Sequence variants of a minibinder against endoribonuclease YbeY

Target, endoribonuclease YbeY from Coriobacteriales: MGVLLSNDAGLPLLLAEEEFEQALAAVLDEEGIAGAAEVSVTYVDDAEMRALNRTWRGIDAPTDVLSFGCDLDGAADADDDAVWGAPADEDAVIELGDIVLAPGVIAAQAPDFGSTPAEECRLMLVHGLLHLLGYDHMEEDDAVEMERRELAVLRALATARGDDPDAVEIGPVTRHRDDDARRRA

Starting binder, 92 residues: MKYSKEPAFVRRRTIQIIERLLEAGELEAVIEGILEMVRRPGAVLILMREIRELMAKFGLSNEDLERLKRKALENGFDYDQEEYLLVIYKPQ

Predicted complex (target, then binder):
Amino acid sequence: MGVLLSNDAGLPLLLAEEEFEQALAAVLDEEGIAGAAEVSVTYVDDAEMRALNRTWRGIDAPTDVLSFGCDLDGAADADDDAVWGAPADEDAVIELGDIVLAPGVIAAQAPDFGSTPAEECRLMLVHGLLHLLGYDHMEEDDAVEMERRELAVLRALATARGDDPDAVEIGPVTRHRDDDARRRA
Amino acid sequence: MKYSKEPAFVRRRTIQIIERLLEAGELEAVIEGILEMVRRPGAVLILMREIRELMAKFGLSNEDLERLKRKALENGFDYDQEEYLLVIYKPQ
Repeated sequence: MGVLLSNDAGLPLLLAEEEFEQALAAVLDEEGIAGAAEVSVTYVDDAEMRALNRTWRGIDAPTDVLSFGCDLDGAADADDDAVWGAPADEDAVIELGDIVLAPGVIAAQAPDFGSTPAEECRLMLVHGLLHLLGYDHMEEDDAVEMERRELAVLRALATARGDDPDAVEIGPVTRHRDDDARRRA
Repeated sequence: MKYSKEPAFVRRRTIQIIERLLEAGELEAVIEGILEMVRRPGAVLILMREIRELMAKFGLSNEDLERLKRKALENGFDYDQEEYLLVIYKPQ
């Protein structure tokens, strides 16, 4: 079980549905993470994203992606498991958290970075996944490292699609420096 | 920020659990579960679209939503409801 995709509002996905699990698998592989993981990806319209961004980051504007990590600090008591009952499955999947995507914002901003909407969405998805794994771009050195990891994943995905991985480019290093919800957003 | 820590977003997996409990008539367990989710992170975020869809699917009323809010206050939490989002949180 990999990506739990929710798009009840019927918004444009911008990606083929198979690309979501492919992106998760590629991120886990590039980061050397063995085992099964699960992530939730939720599509929201711009107004919903604006409300989330205002509430979570204090910024009254929509953004392209937000990440909400699972609570690892002090939550070792497994409060989620206790609240809703732990799965009895011995192969229980590790929950990475949630990625919330606003396809309207993503599609609108893509030309500013020389990207198609699909390319921009793929970057936002990979970006969100890396944030859930603890990557951060608040400092310049961290942002360069995160960009390098994003590029590696995007190149692996291009290869999987039969595209030229050397043609993959991503925009400015600090594209989302102030939007970082960290791994726990 | 009104909220002291990273909030818990009510994810699709949690909604599926809530749906199973509501199919079983367990509204009080759903309310208690949502409130328990607040305790560790200090806040829970729920899209109003998800709430409206659950209410429509299971015949819940605004009174049932008011009961969740009332129970939150009884447990020392507070809430903000906007057009798109419900937040239940521990006051700082």

The site on the target comprised a helical stretch from A47 to W56, strands bearing L4, T42, F68 and V100, and a separate helical segment containing W84. The target's acidic residues there included D8, E38, E48, E95 and D98. All structures and outcomes were computed, and none was confirmed by experiment. Each step changed the best binder so far, termed the parent, and was compared with it.

In step 1 the binder was modified through R12→A, Q16→E and R49→T, and its predicted affinity fell. Binder R12, in the first helix, had rested against target L4 and S6 and formed a salt bridge with target D8, whereas alanine only grazed the surface. In the third helix, T49 replaced a salt bridge to target E48 with a hydrogen bond, while position 16 remained peripheral. Making the binder more negative may have suited this acidic site poorly, although no one change could be blamed.

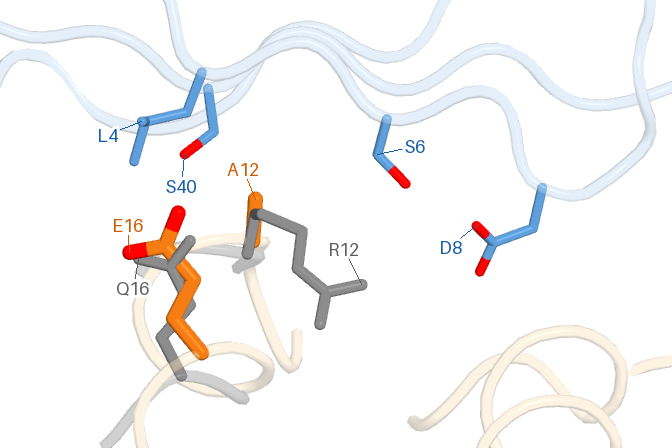
R12→A and Q16→E near target L4, S6, D8 and S40, with old side chains gray, new ones orange and target residues blue. Dashes in these pictures mark polar contacts in a single prediction; the description keeps to bonds found in a majority of the models.

When P41→N, L45→F and L85→W were made in step 2, predicted binding went down sharply. Binder L85, on the third strand, had lain against target A51, L52 and T55, with binder L45 at the edge of that patch and P41 making no lasting contact. The variant could not be placed reliably on the target, so crowding by the larger rings was only a possible explanation.

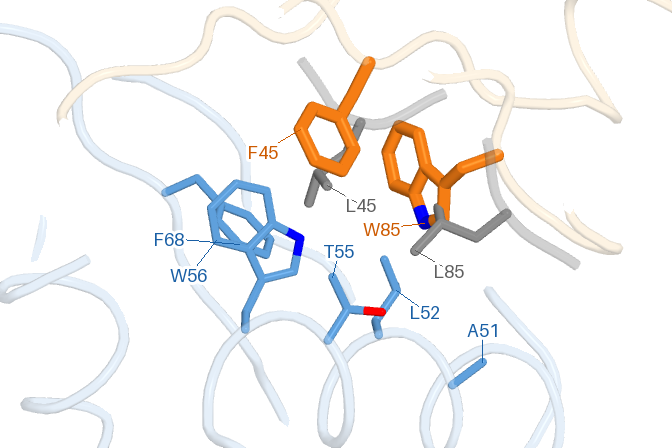
L85→W and L45→F beside target A51, L52, T55, W56 and F68.

Step 3, with K5→V, L47→Q and E53→P, was predicted to bind far more loosely than the parent. No dependable arrangement of the complex emerged. Glutamine put a polar group where binder L47, on the first strand, had met target L52, and proline may have distorted the third helix. Binder K5 had only brushed target W56.

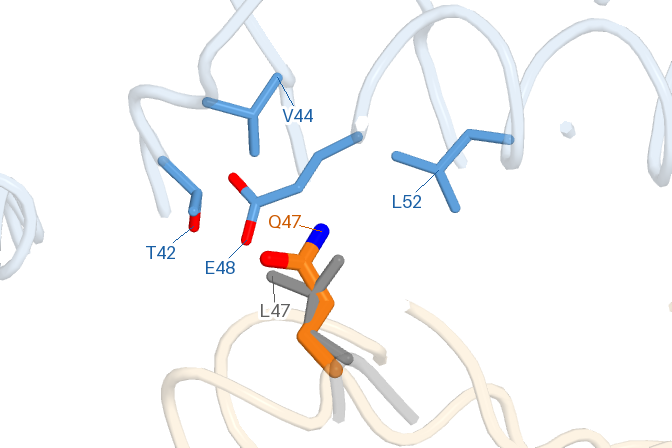
L47→Q overlaid on the parent's pose, with target T42, V44, E48 and L52.

Step 4 altered the binder through E50→T, and its computed affinity held steady. Threonine removed a negative charge from the third helix near target D8 but made no stable contact itself. Binder F9 and R13 gained contacts with target T42 and L4, respectively, while the salt bridges from binder R12 to target D8 and from binder R13 to target E95 disappeared. These effects may have cancelled, and the change was not kept.

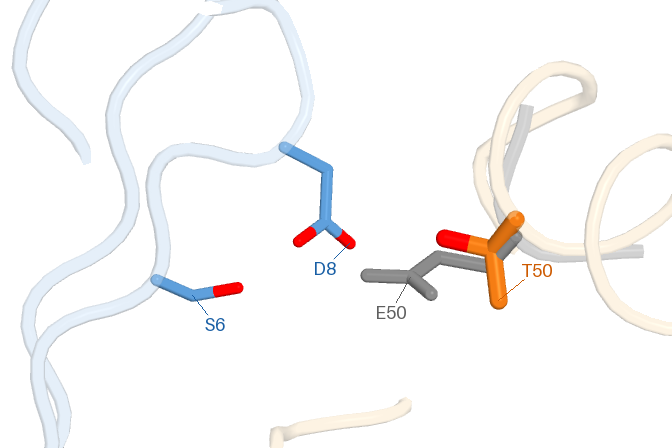
E50→T near target S6 and D8.

With Y3→M, R11→K and V87→A in step 5, modelled binding dropped steeply. Binder Y3 had leaned on target T55, which binder V87 scarcely reached, and the binder's loop residue R11 had paired with target E95 and D98. Lysine preserved the charge, but the variant's position was too uncertain for contacts to explain the loss.

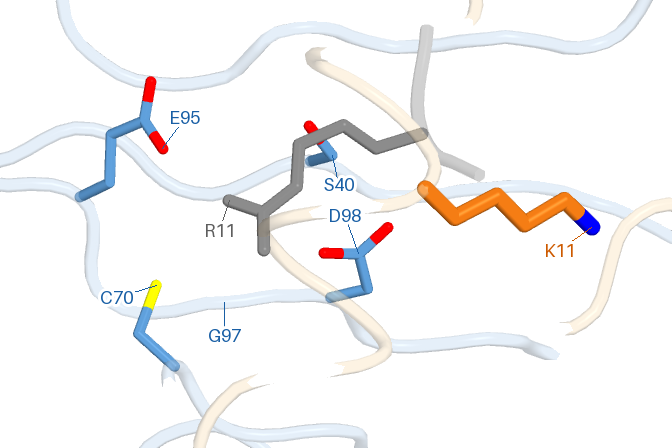
R11→K overlaid on the parent's pose, with target S40, C70, E95 and D98.

Step 6, L47→N alone, gave a complex expected to be far looser than the parent's. Leucine had made a nonpolar contact with target L52, and with asparagine no binding mode was well defined. A polar amide probably could not replace that hydrophobic surface, a reading also consistent with the glutamine in step 3.

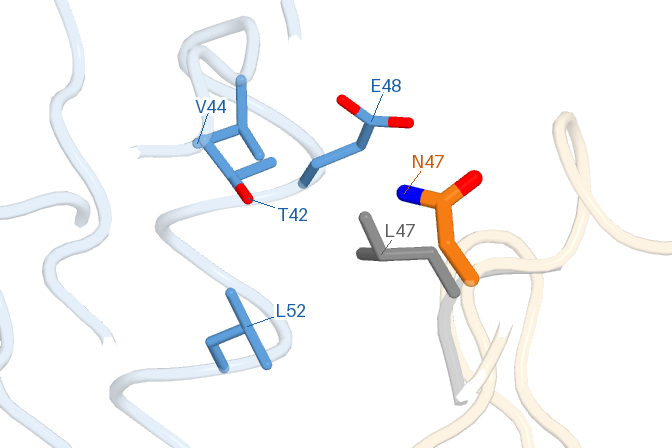
L47→N overlaid on the parent's pose, with target T42, V44, E48 and L52.

In step 7 the binder was changed through L85→D, and its predicted affinity fell greatly. The leucine had covered A51, L52 and T55 on the target helix, whereas the variant had no reliable placement. Burying a carboxylate against this largely nonpolar patch would be costly, and aspartate may also have destabilized the binder's strand.

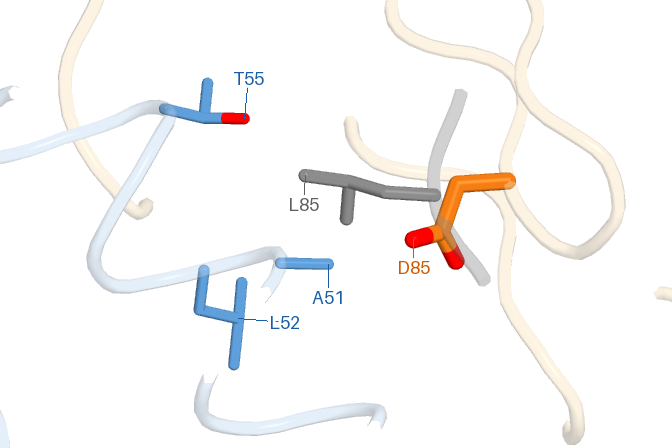
L85→D overlaid on the parent's pose, with target A51, L52 and T55.

When E6→A was made in step 8, predicted binding stayed level. Alanine in this binder loop lay against target W56 as glutamate had, and binder R13 gained a contact with target L4. The contact with the indole ring apparently did not require a carboxylate. The parent was retained.

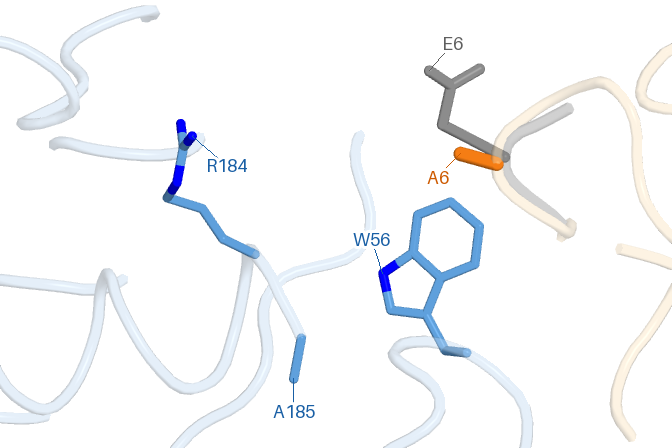
E6→A with target W56, R184 and A185.

Step 9, combining P7→Y, R49→K and L85→Y, was computed to bind much more weakly than the parent. Binder P7 had sat against target W56, binder R49 had bridged to target E48, and binder L85 had faced the target helix. The new complex was poorly defined, leaving open whether a more flexible loop, a shorter cation or a bulky phenol was responsible.

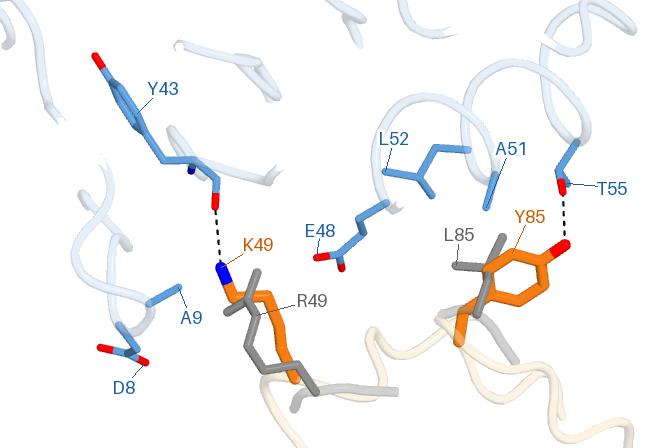
R49→K and L85→Y with target A9, E48, A51, L52 and T55.

Step 10 modified the binder through E82→G, and its modelled affinity fell. The salt bridge from the binder's second strand to target R54 was lost, and the binder shifted. Binder R49 took over from R12 in pairing with target D8, binder R11 traded close contact with target D98 for C70, and binder F9 left target L52. The glutamate may have helped fix the orientation, although glycine could also have loosened the strand.

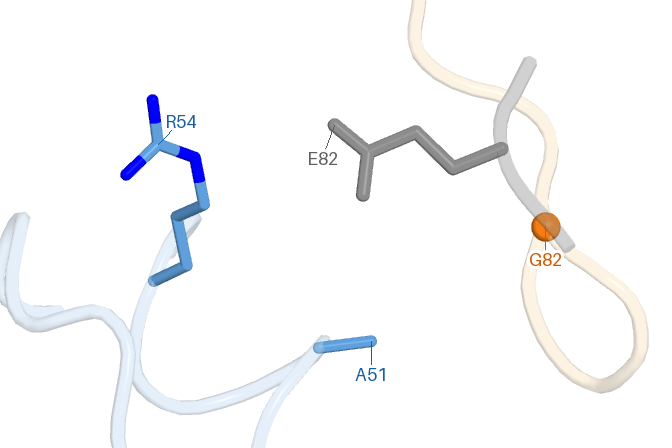
E82→G near target A51 and R54.

With E6→M, R12→P and I17→R in step 11, computed binding was essentially unchanged. Binder M6 stayed on target W56, and P12 touched target L4, S6 and S40 without the arginine's salt bridge. Binder R17 kept the first helix's contact with target W84 and added an ion pair with target D81. Gains and losses may have balanced, and the starting design remained the parent.

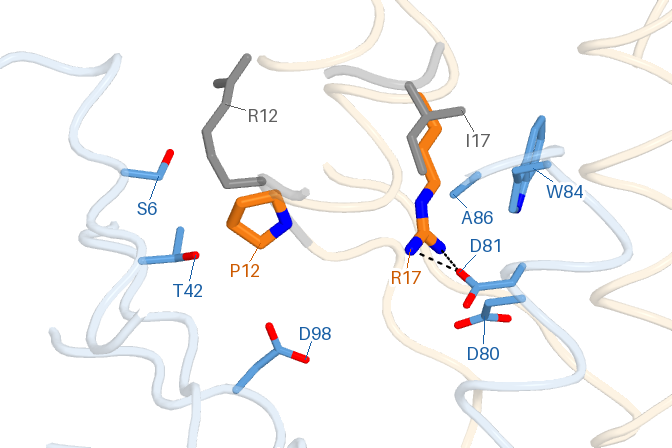
R12→P and I17→R with target S6, T42, D81 and W84.

Step 12, with R12→A, P41→Q and E53→R, was predicted to bind far more tightly than the parent. Binder E53 had placed a negative charge close to target D8, whereas R53 lay against that aspartate and formed a salt bridge. Binder A12 retained contact with target L4, and Q41, in the second helix, had no consistent partner. Elsewhere, binder R13 gained a salt bridge to target E90 and binder L47 reached target V44. Turning repulsion into attraction was a plausible cause, but the changes were not separated. All three were carried forward.

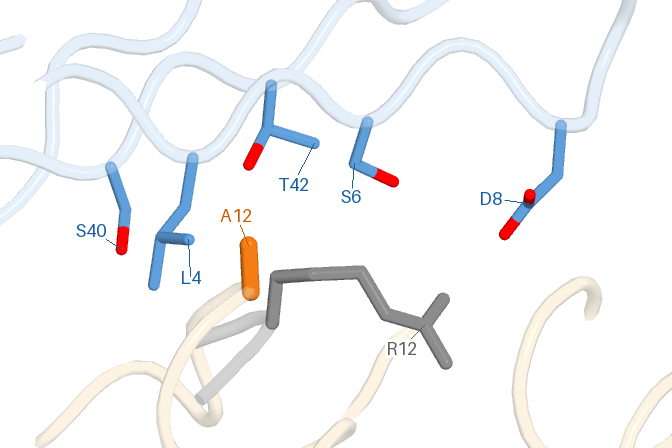
R12→A with target L4, S6, D8, S40 and T42.

In step 13 the new parent was modified through R49→V, and its predicted affinity fell sharply. The arginine had touched target A9, hydrogen-bonded to the backbone of target Y43 and paired with target E48. Valine could supply neither polar interaction, and the variant found no convincing position. Together with the threonine and lysine variants, each accompanied by other changes, this suggested a need for arginine's reach and guanidinium group.

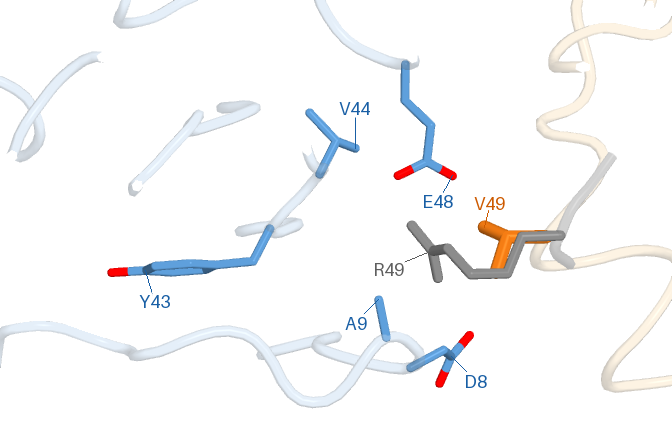
R49→V with target D8, A9, Y43, V44 and E48.

When E82→Y was made in step 14, expected binding went down greatly. Tyrosine gave up the salt bridge to target R54 and merely skimmed target T55, while binder E6 lost contact with target W56. Since both glycine and a large aromatic residue had fared worse here, the missing charge seemed a likelier cause than size.

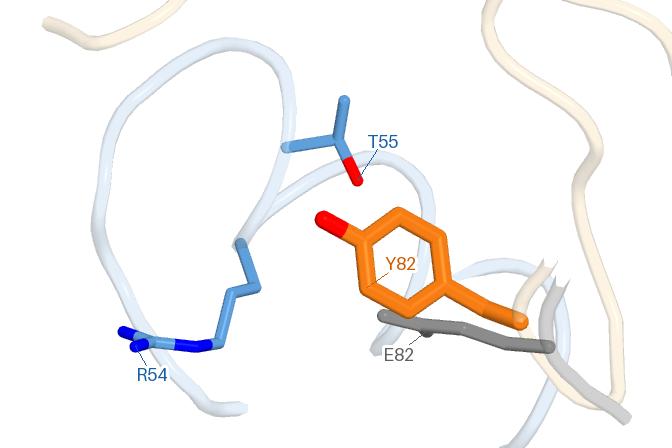
E82→Y beside target R54 and T55.

Step 15, comprising E6→W, V30→M and R40→V, was modelled as far looser than the parent. Binder W6 touched target W56 and R183. In the binder's second helix, M30 remained marginal to target W84 and V40 lost the arginine's contact with target V83. Binder R11 exchanged a salt bridge with target D80 for one with D98, and binder R13 parted from target E90. These scattered differences did not clearly account for so large a decline.

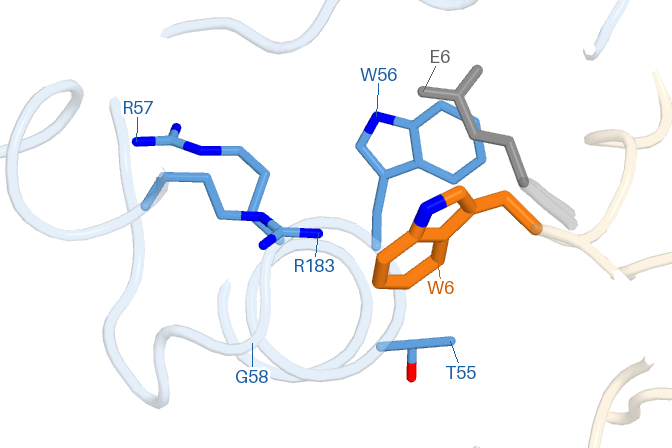
E6→W with target T55, W56, R57 and R183.

Step 16 altered the binder through R11→G, and its predicted affinity rose greatly. The arginine had formed salt bridges with target D80 and E95 and pressed against target D98, whereas glycine hardly reached the target. However, binder P7 now met target F68, and binder Q41 contacted target C70 and hydrogen-bonded to the backbone of target G69, although the second helix lost contacts with target V83. Removing a bulky side chain, or freeing the loop backbone, may have let neighbouring residues settle well enough to outweigh the lost ion pairs. This variant became the parent.

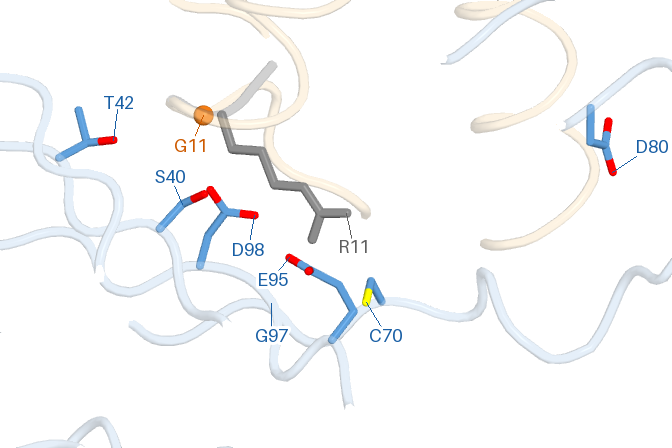
R11→G with target T42, C70, D80, E95 and D98.

With E36→D in step 17, computed binding stayed where it was. The shorter acid, in the binder's second helix, touched target V83, where the parent's glutamate had no persistent contact. A charged side chain beside valine presumably added little, and the change was not adopted.

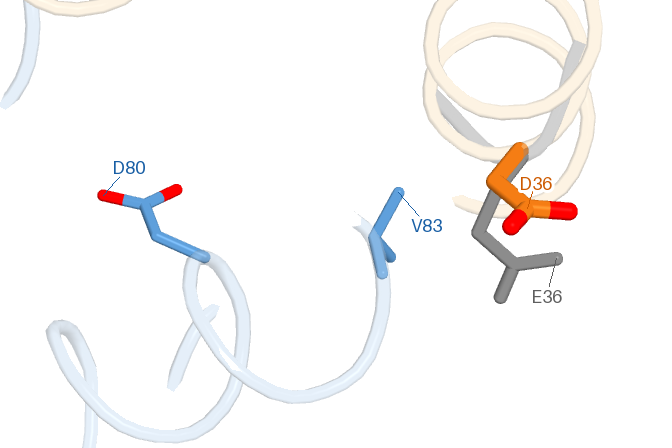
E36→D near target D80 and V83.

Step 18, with L45→I, E82→S and L85→F, was probably indistinguishable from the parent in predicted affinity. Binder I45 kept its contacts with target L52 and F68, binder F85 kept those with target A51, L52 and T55, and both additionally reached target W56. Binder S82 lost the salt bridge to target R54, and binder E6 withdrew from target W56 and G69. Wider hydrophobic contact may have offset the missing glutamate, whose replacement alone had been unfavorable. The parent was kept.

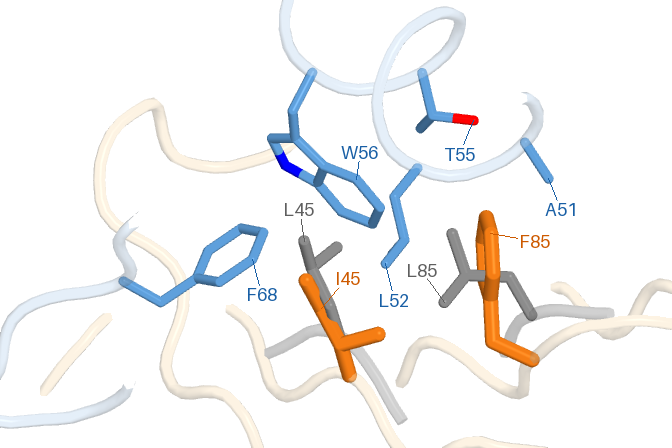
L85→F and L45→I with target A51, L52, T55, W56 and F68.

The best design overall came from step 16 and carried R11→G, R12→A, P41→Q and E53→R. Its interface was modelled with confidence, and it was predicted to bind far better than the starting design.

Final binder: MKYSKEPAFVGARTIQIIERLLEAGELEAVIEGILEMVRRQGAVLILMREIRRLMAKFGLSNEDLERLKRKALENGFDYDQEEYLLVIYKPQ

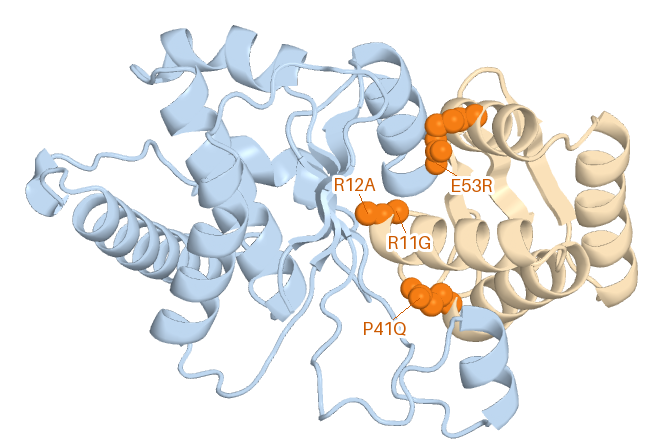
The whole final complex, with the target pale blue, the binder pale orange and side chains that differ from the start shown as orange spheres.

Overall, the predictions favored a hydrophobic centre, with binder F9, L45, L47 and L85 covering the region around target L52 and F68. Binder P7 lay against target W56, and binder T14, I17 and I18 against target W84. Among these, single changes supported leucine at binder positions 47 and 85, and phenylalanine at 85 was tolerated in combination. The roles of binder F9, T14 and I18 rested on modelled contacts alone.

Around that centre, the predictions favored complementary charges, with binder R49 opposite target E48, binder E82 opposite target R54 and, as part of a combined change, binder R53 opposite target D8. They also favored glycine over arginine at binder position 11, in a design with a small residue at 12 and a glutamine at 41 able to reach the target backbone. They argued against a polar amide at binder position 47, an acid at 85, a short nonpolar side chain at 49, and removal of the glutamate at 82 without compensating contacts.